Tuning a minibinder against an NFACT RNA-binding domain

The starting design is a 66-residue minibinder that lies across its target using an acidic N-terminal loop and two helices. The target comes from a eukaryotic NFACT RNA-binding domain-containing protein. All structures and binding outcomes here are computed predictions, not laboratory measurements.

Target sequence: MVFYFKARPEAGDYTIFMGLDKYENEELIKYGFPEDIWFHVDKMSSAHVYLRLRKGQTIDDISEGVLEDCAQLVKANSIQGNKVNNVDIVYTPWQNLKKTASMDVGQVGFYNSKMVRTVRVEKRINEIVNRLNRTKLNERQSMQLKEQRRNSISGRRNEKKSWRGSKRRNKLN

Starting binder: QELSDEEDEIDEELILEKLKEDGINYLKDGFSEEEIVQFYEFYKSRYSEAFSSMTKEDFLSYVKSQ

Co-folded model of the target and the binder:
């Protein structure tokens, strides 16, 4: 079951979501939206956190407050990362996530490492983490969003395939 | 450069320590017992293999005693 959160209300109405486990994270990597930004603690195992931007927005459109919410959430929900001060959080568009046949369940790479950004989190801020946790959707609400996401995924799947195919066929490495 | 999910590197003691610390923070921040139970269930669904040694009742008793 995917978990859904809301970013700070003064920054706009943005949804943040996190996969249950490595098996659900495989589905999220496969069936994402172009406006999804993926977050992970750098250089250690981590939860996968996604920010759903508005259609047409890019990684450059993330406000400092929303960026901080996402970074705090992924740190706090990572067993190793939660304990480490001065940790880097990496984030990149969903389209940049690379999953090959040789990778194990739970592994992910990047098509272009230059599209990966980093934000440093000095320490966990409980006021932010607890506010985000209070916004967590209940099981009924999460199931409704999951069904809506599934109903739109075939169109979004085609968009990802089209993006890769239209990336000038010889450009991916 | 490959990054990975958590399940392959986590032992039960670390998960339970984090759950206890988070539960105490929730209580301090005024979360109800029902909300704290929902937080326990959130951990249990993410880390189901680790929870053989701590029940919901054990968790609530610990958090309330702090």
């Amino acid at each position: 079951m995917v978990f859904y959160f809301k970013a700070r209300p003064e920054a706009g109405d943005y949804t943040i979501f996190m996969g249950l486990d490595k098996y659900e994270n495989e589905e999220l990597i496969k069936y994402g939206f172009p406006e999804d930004i993926w977050f992970h603690v750098d250089k250690m195992s981590s939860a996968h956190v996604y920010l759903r931007l508005r259609k047409g927005q890019t990684i450059d459109d993330i406000s400092e407050g929303v960026l901080e919410d996402c970074a705090q959430l992924v740190k706090a929900n990572s067993i190793q990362g939660n304990k480490v001060n001065n940790v880097d959080i990496v984030y990149t568009p969903w389209q940049n996530l690379k999953k090959t046949a040789s990778m194990d369940v739970g592994q992910v790479g990047f098509y272009n490492s230059k599209m990966v950004r980093t934000v440093r989190v000095e320490k966990r801020i409980n006021e932010i983490v607890n506010r985000l946790n209070r916004t967590k959707l209940n099981e009924r609400q999460s199931m409704q969003l999951k069904e809506q996401r599934r109903n739109s995924i075939s169109g979004r799947r085609n968009e990802k395939k089209s993006w890769r195919g239209s990336k000038r066929r010889n450009k991916l490495n | 450069q490959e990054l990975s999910d958590e399940e392959d590197e986590i032992d039960e003691e670390l998960i339970l320590e984090k759950l206890k610390e988070d539960g105490i923070n929730y209580l301090k921040d005024g979360f109800s017992e029902e909300e704290i139970v929902q937080f326990y269930e959130f951990y249990k669904s993410r880390y189901s293999e680790a929870f053989s040694s701590m029940t919901k009742e054990d968790f609530l008793s610990y958090v309330k005693s702090q």

In the opening loop, binder Leu3 nestles against target Trp38, His40 and Phe110. Several binder side chains gather around target Ile79. The first helix runs along a polar surface of lysine, arginine and asparagine residues, while the second reaches target Phe3 and Met18. Each candidate is one mutation of the baseline, meaning the best design so far.

What does Phe42Ile do in the second helix, where the binder's phenylalanine rests against target Phe3, Met18 and Lys136? The candidate scores far below the baseline and has no reliable predicted pose. Isoleucine is also hydrophobic, but it probably lacks the reach and flat face needed to cover this patch.

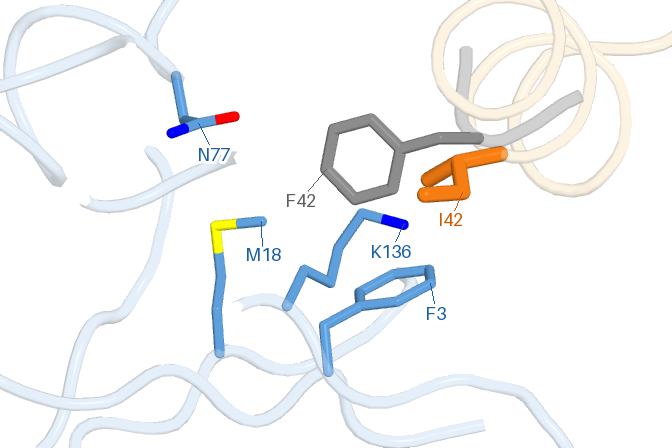
Phe42Ile overlaid on the baseline pose, with the old side chain gray, the new one orange, and target Phe3, Met18 and Lys136 blue. Each close-up shows one of several predicted models, with close polar atoms joined by dashes; a bond that most other predictions lack is treated as absent in the text.

How does Glu17Pro fare, replacing a first-helix glutamate that forms a salt bridge with target Lys83? It scores far below the baseline, with no dependable placement on the target. Proline removes the charge and cannot donate a backbone hydrogen bond to the helix, and either could be responsible.

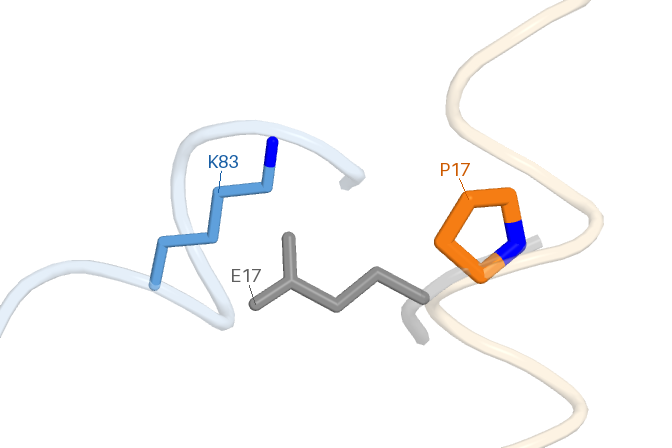
Glu17Pro beside target Lys83.

Binder Tyr26 lies against target Asn130 and Asn133 and hydrogen bonds to the latter, so what follows from Tyr26Phe? The score falls far below the baseline, and the pose becomes uncertain. Only a hydroxyl has gone, which suggests that these target amides need a polar partner as well as a ring.

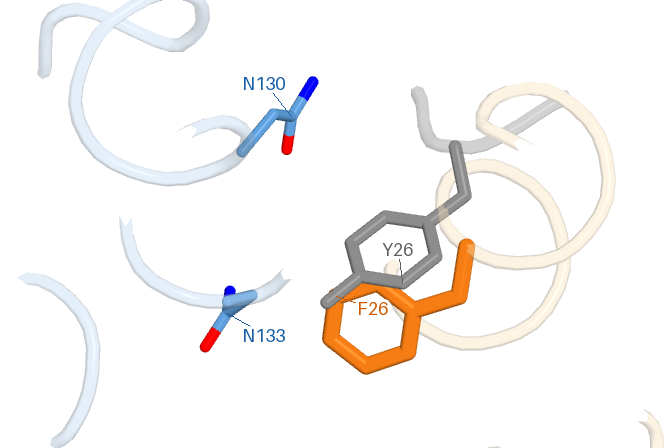
Tyr26Phe with target Asn130 and Asn133.

What about Gly30Tyr, in the loop after the first helix, where glycine just grazes target Arg134? This candidate scores far below the baseline and yields no trustworthy complex. So faint a contact explains little, but the turn may depend on backbone angles that glycine adopts easily.

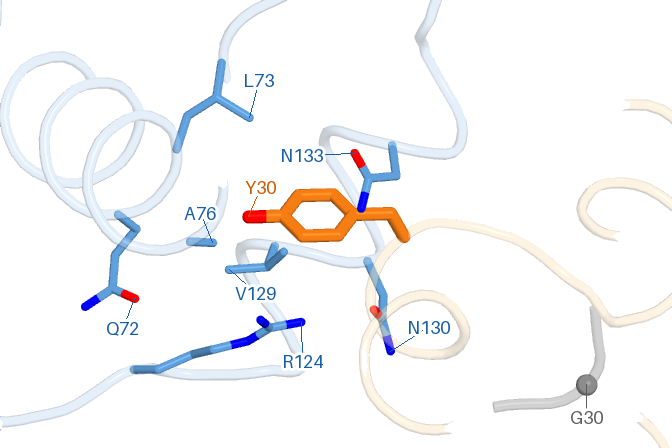
Gly30Tyr overlaid on the baseline pose, with target residues including Arg124, Val129, Asn130 and Asn133.

Binder Asp29 hydrogen bonds to target Asn130 through its side chain and to target Arg134 through its backbone. How does Asp29Thr compare? It scores far below the baseline, leaving the binder's position in doubt. Threonine can form hydrogen bonds too, but this site may require a carboxylate at just the reach of aspartate.

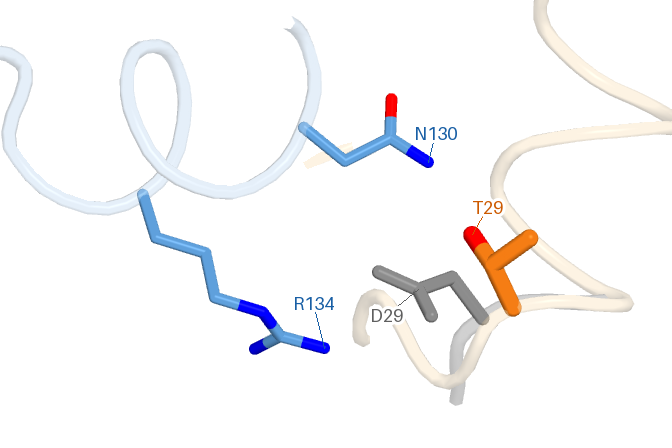
Asp29Thr laid onto the baseline pose near target Asn130 and Arg134.

What happens with Phe31Glu, at a binder loop residue whose ring leans on target Asn130 and Arg134? The result is a score far below the baseline, with no convincing docked arrangement. Glutamate could in principle pair with the arginine, but a broad aromatic face seems to matter more than an opposite charge.

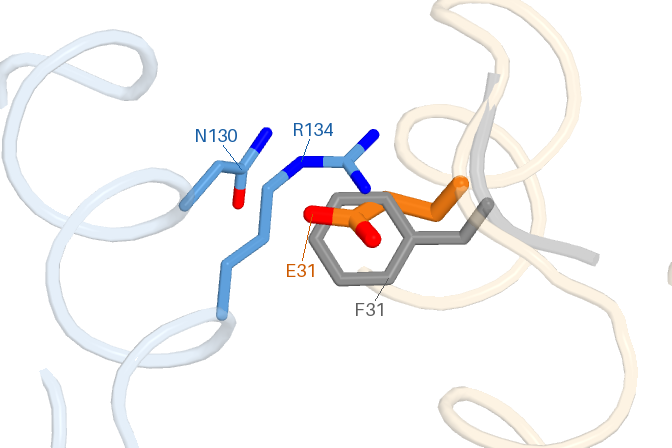
Phe31Glu superimposed on the baseline pose, with target Asn130 and Arg134.

Does Phe39Thr change anything, at a second-helix position that only brushes target Asn133? It scores about level with the baseline and is not kept. Threonine makes no lasting target contact. Elsewhere, binder Asp29 gains a salt bridge to target Arg134, while binder Phe42 loses touch with target Lys136, among other shifts. The ring at position 39 appears to add little to the interface.

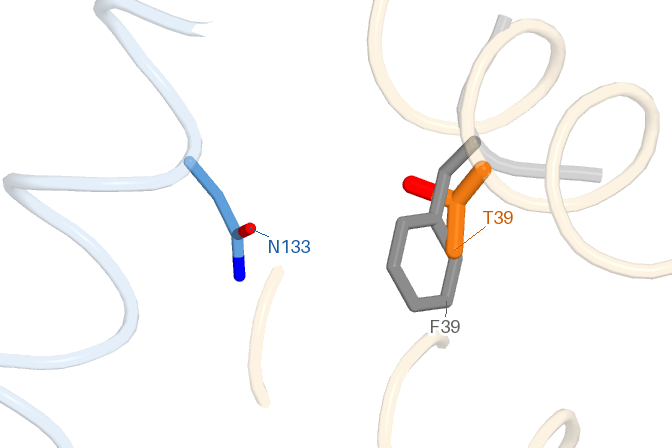
Phe39Thr near target Asn133.

Binder Glu6 sits against target Ser45, Ser46, Ser78 and Ile79 and hydrogen bonds to the Ile79 backbone. Where does Glu6Leu land? It scores below the baseline. Leucine gives up those contacts and merely skims target Lys22. A site lined with hydroxyls and backbone groups probably has little to offer a side chain that cannot accept a hydrogen bond.

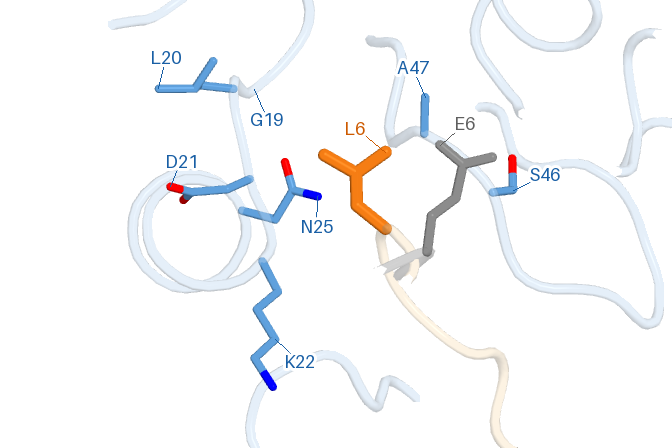
Glu6Leu with target residues including Asp21, Lys22 and Ser46.

What is the effect of Asp22Trp, where the binder's aspartate forms a salt bridge with target Arg124? The candidate scores far below the baseline and cannot be placed with confidence. The lost charge pair is a plausible cause, though the bulk of tryptophan could also crowd the helix away from the target.

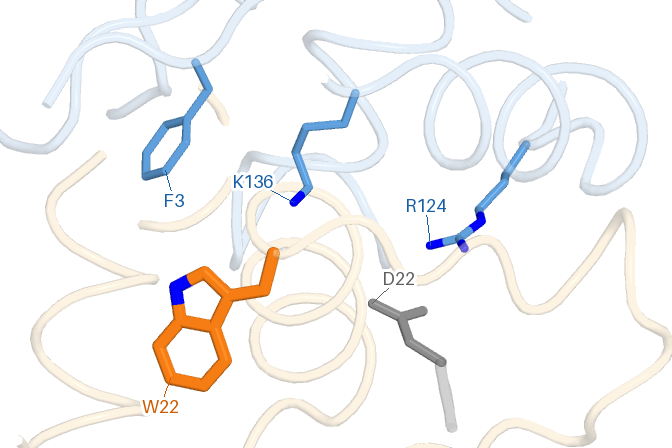
Asp22Trp overlaid on the baseline pose, with target Phe3, Arg124 and Lys136.

How does Phe31Met do, exchanging the ring beside target Asn130 and Arg134 for a flexible hydrophobic chain? It scores far below the baseline, without a well-defined pose. Since glutamate and methionine both fare badly, the position seems to need the shape of phenylalanine, whether to meet the target or to brace the binder's own loop.

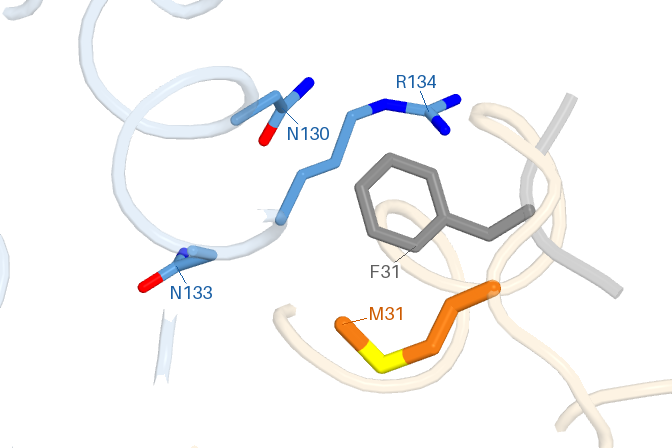
Phe31Met with target Asn130, Asn133 and Arg134.

Binder Ile10 touches target Ile79 from the opening loop, so what comes of Ile10Phe? Its score is below the baseline. The phenylalanine finds no consistent partner on the target, suggesting that the compact, branched isoleucine fits beside Ile79 in a way the larger ring cannot.

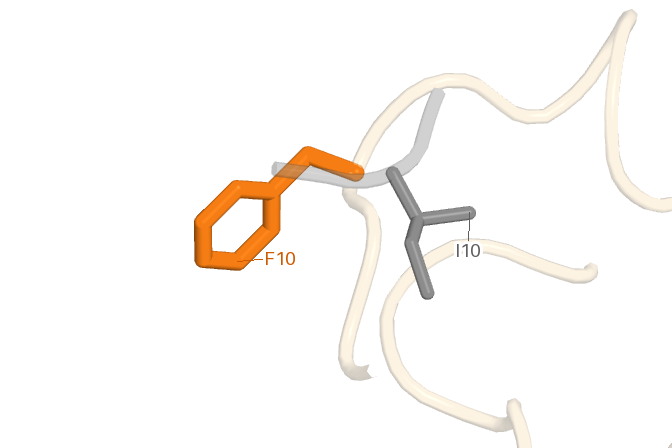
Ile10Phe with the old binder laid onto the new pose and no target residue close enough to draw.

What does Arg46Ile do to a binder position that lies on target Phe3 and Met18 and hydrogen bonds to both the side chain and backbone of target Asn77? The mutation scores far below the baseline, and no credible pose emerges. Arginine offers a long hydrocarbon stem and a polar tip. Isoleucine is probably too short to replace the stem, and it has nothing to replace the tip.

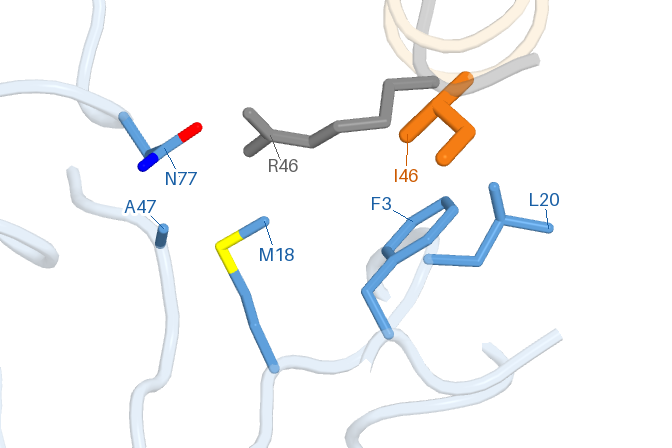
Arg46Ile laid onto the baseline pose, with target Phe3, Met18, Leu20 and Asn77.

How about Asp29Glu, which lengthens the binder residue bonded to target Asn130 and Arg134 by one carbon? It scores far below the baseline, and its placement is unreliable. The charge is unchanged, so the geometry of the carboxylate is the likelier issue.

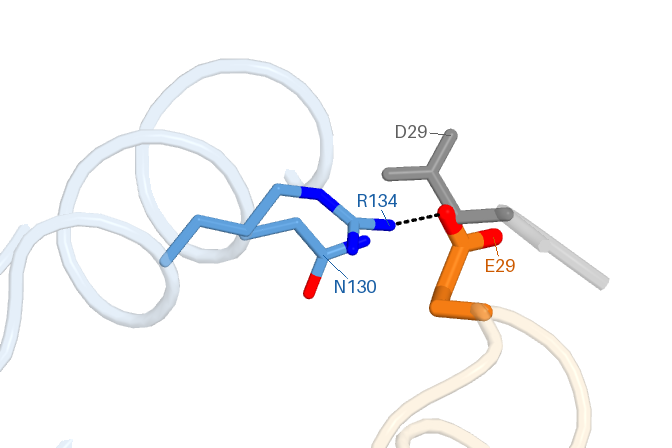
Asp29Glu beside target Asn130 and Arg134.

Binder Glu7 rests on target Lys22, close to the negatively charged target Asp21. What does Glu7Lys bring? This candidate scores above the baseline and takes its place. Lys7 has no stable contact with the target, so the gain probably comes from relieving repulsion with Asp21, or within the binder's very acidic loop. Predicted binding can improve without a new contact.

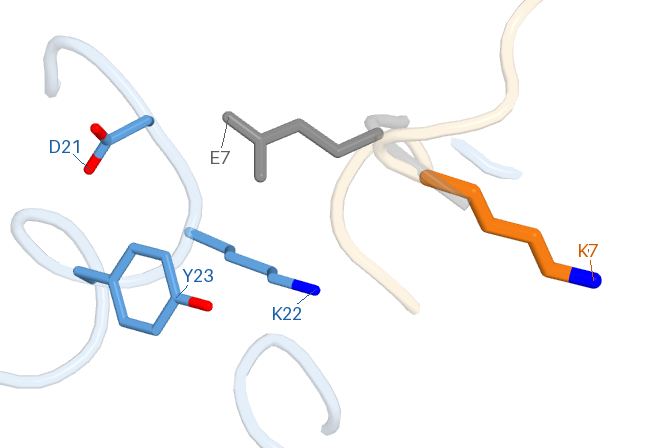
Glu7Lys with target Asp21, Lys22 and Tyr23.

Binder Leu3 contacts target Trp38, His40 and Phe110, and its backbone pairs with that of target Val108. With Lys7 in place, how does Leu3Tyr fare? It scores above the baseline and is carried forward too. Tyrosine keeps those contacts, reaches target Val90 and hydrogen bonds to target Asp42. Nearby, binder Ser4 and Glu6 gain hydrogen bonds to target Gln107 and Ser45 respectively, although binder Asp5 lets go of target Gly106. The ring likely fills the pocket more completely while its hydroxyl meets a polar edge.

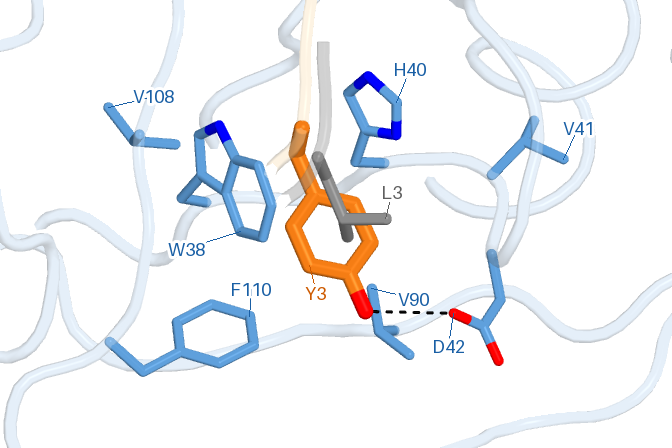
Leu3Tyr among target Trp38, His40, Asp42, Val90 and Phe110.

What does Asp29Glu do on this updated baseline, where the aspartate still hydrogen bonds to target Asn130 and Arg134? Once again the score is far below the baseline. This time there is a pose to read: glutamate keeps the backbone bond to Arg134 and touches Asn130, but no longer hydrogen bonds to it. A salt bridge from binder Glu21 to target Lys83 also disappears. The longer side chain seems to overshoot its partner.

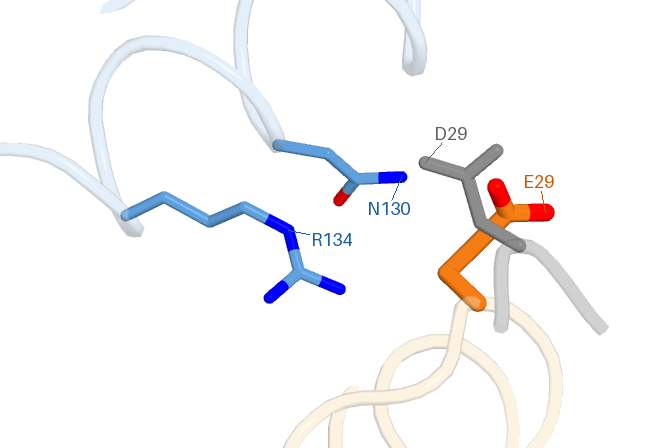
Asp29Glu on the updated baseline, with target Asn130 and Arg134.

Binder Glu6 now hydrogen bonds to target Ser45 as well as the backbone of target Ile79. How does Glu6Lys compare? It scores below the baseline. Lysine is left with only a bond from its own backbone to Ser45. Like leucine, it has no side-chain hydrogen bond acceptor, which may be why a charge reversal that helps at position 7 hurts next door.

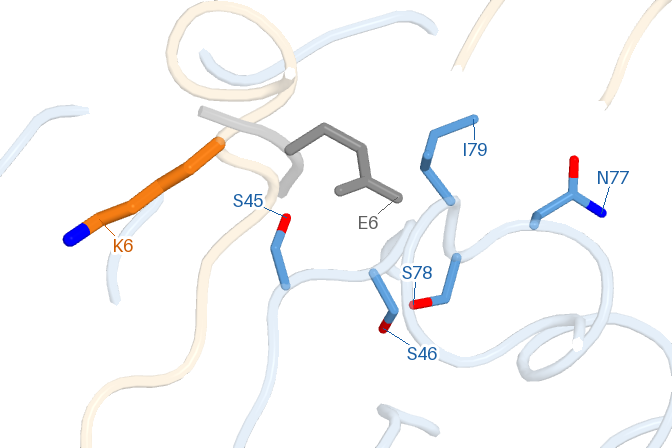
Glu6Lys with target Ser45, Ser46, Ser78 and Ile79.

What follows from Tyr3His, where the binder's tyrosine sits among target Trp38, His40, Val90 and Phe110 and bonds to target Asp42? The candidate scores far below the baseline. Histidine retains most contacts, including the Asp42 bond, but misses Val90, and binder Ser4 and Glu6 lose their bonds to target Gln107 and Ser45. Filling the pocket with a larger, more hydrophobic ring appears important, though these changes only partly explain so large a drop.

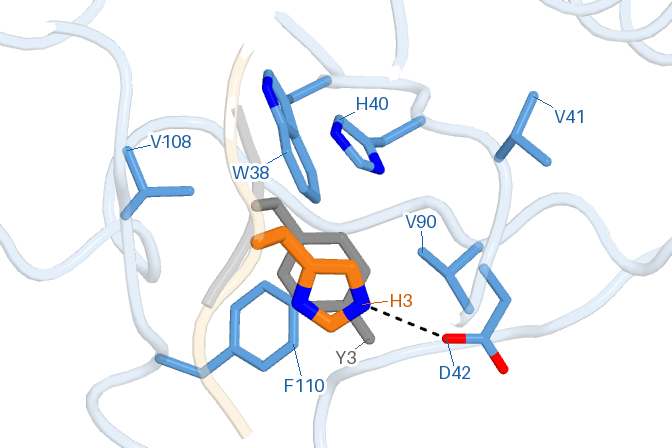
Tyr3His among target Trp38, His40, Asp42, Val90 and Phe110.

The binder's Asn25 hydrogen bonds to target Asn126 and Asn130, so where does Asn25Tyr come out? It scores far below the baseline, with no clear predicted position on the target. A small amide can link these asparagines, whereas tyrosine probably puts a bulky ring where those bonds would form.

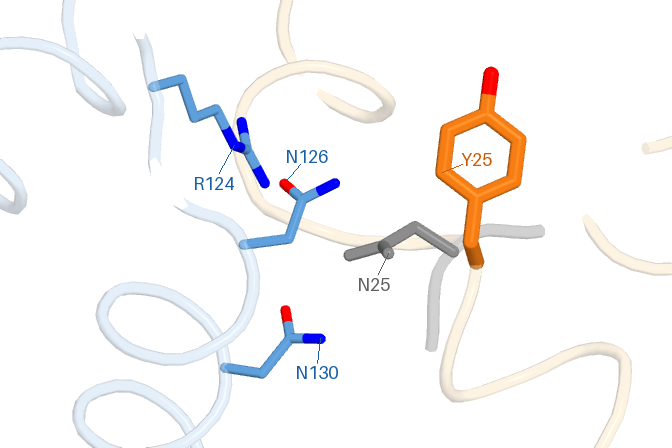
Asn25Tyr overlaid on the baseline pose, with target Arg124, Asn126 and Asn130.

The best design overall carries Glu7Lys and Leu3Tyr. It scores far above the starting design, and its interface is predicted with confidence.

Final binder: QEYSDEKDEIDEELILEKLKEDGINYLKDGFSEEEIVQFYEFYKSRYSEAFSSMTKEDFLSYVKSQ

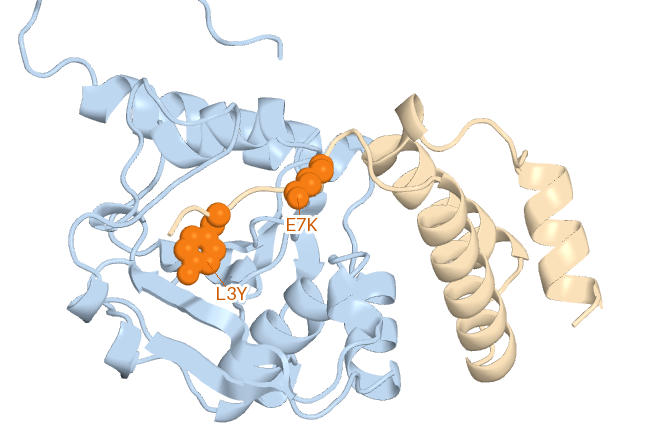
The final complex, with the target pale blue, the binder pale orange, and binder Tyr3 and Lys7 as orange spheres.

In the binder's opening loop, the predictions favor tyrosine at position 3, filling the target pocket of Trp38, His40, Val90 and Phe110 while bonding to Asp42. They favor glutamate at 6 for target Ser45 and the Ile79 backbone, lysine over glutamate at 7 near target Asp21, and compact isoleucine at 10 against target Ile79.

Along the first helix, they favor closely matched polar partners: binder Glu17 and Asp22 for target Lys83 and Arg124, and binder Asn25, Tyr26 and Asp29 for the target's row of Asn126, Asn130 and Asn133. Further on, they favor glycine at 30, phenylalanine at 31 against target Arg134, and Phe42 and Arg46 over target Phe3 and Met18. Binder position 39 tolerates threonine.

The changes to avoid, by these predictions, are proline within the first helix, bulky rings in place of small polar residues or the loop glycine, and the loss of well-seated aromatic side chains. Even conservative swaps deserve caution on the asparagine surface, where removing one hydroxyl or adding one carbon sharply lowers predicted binding.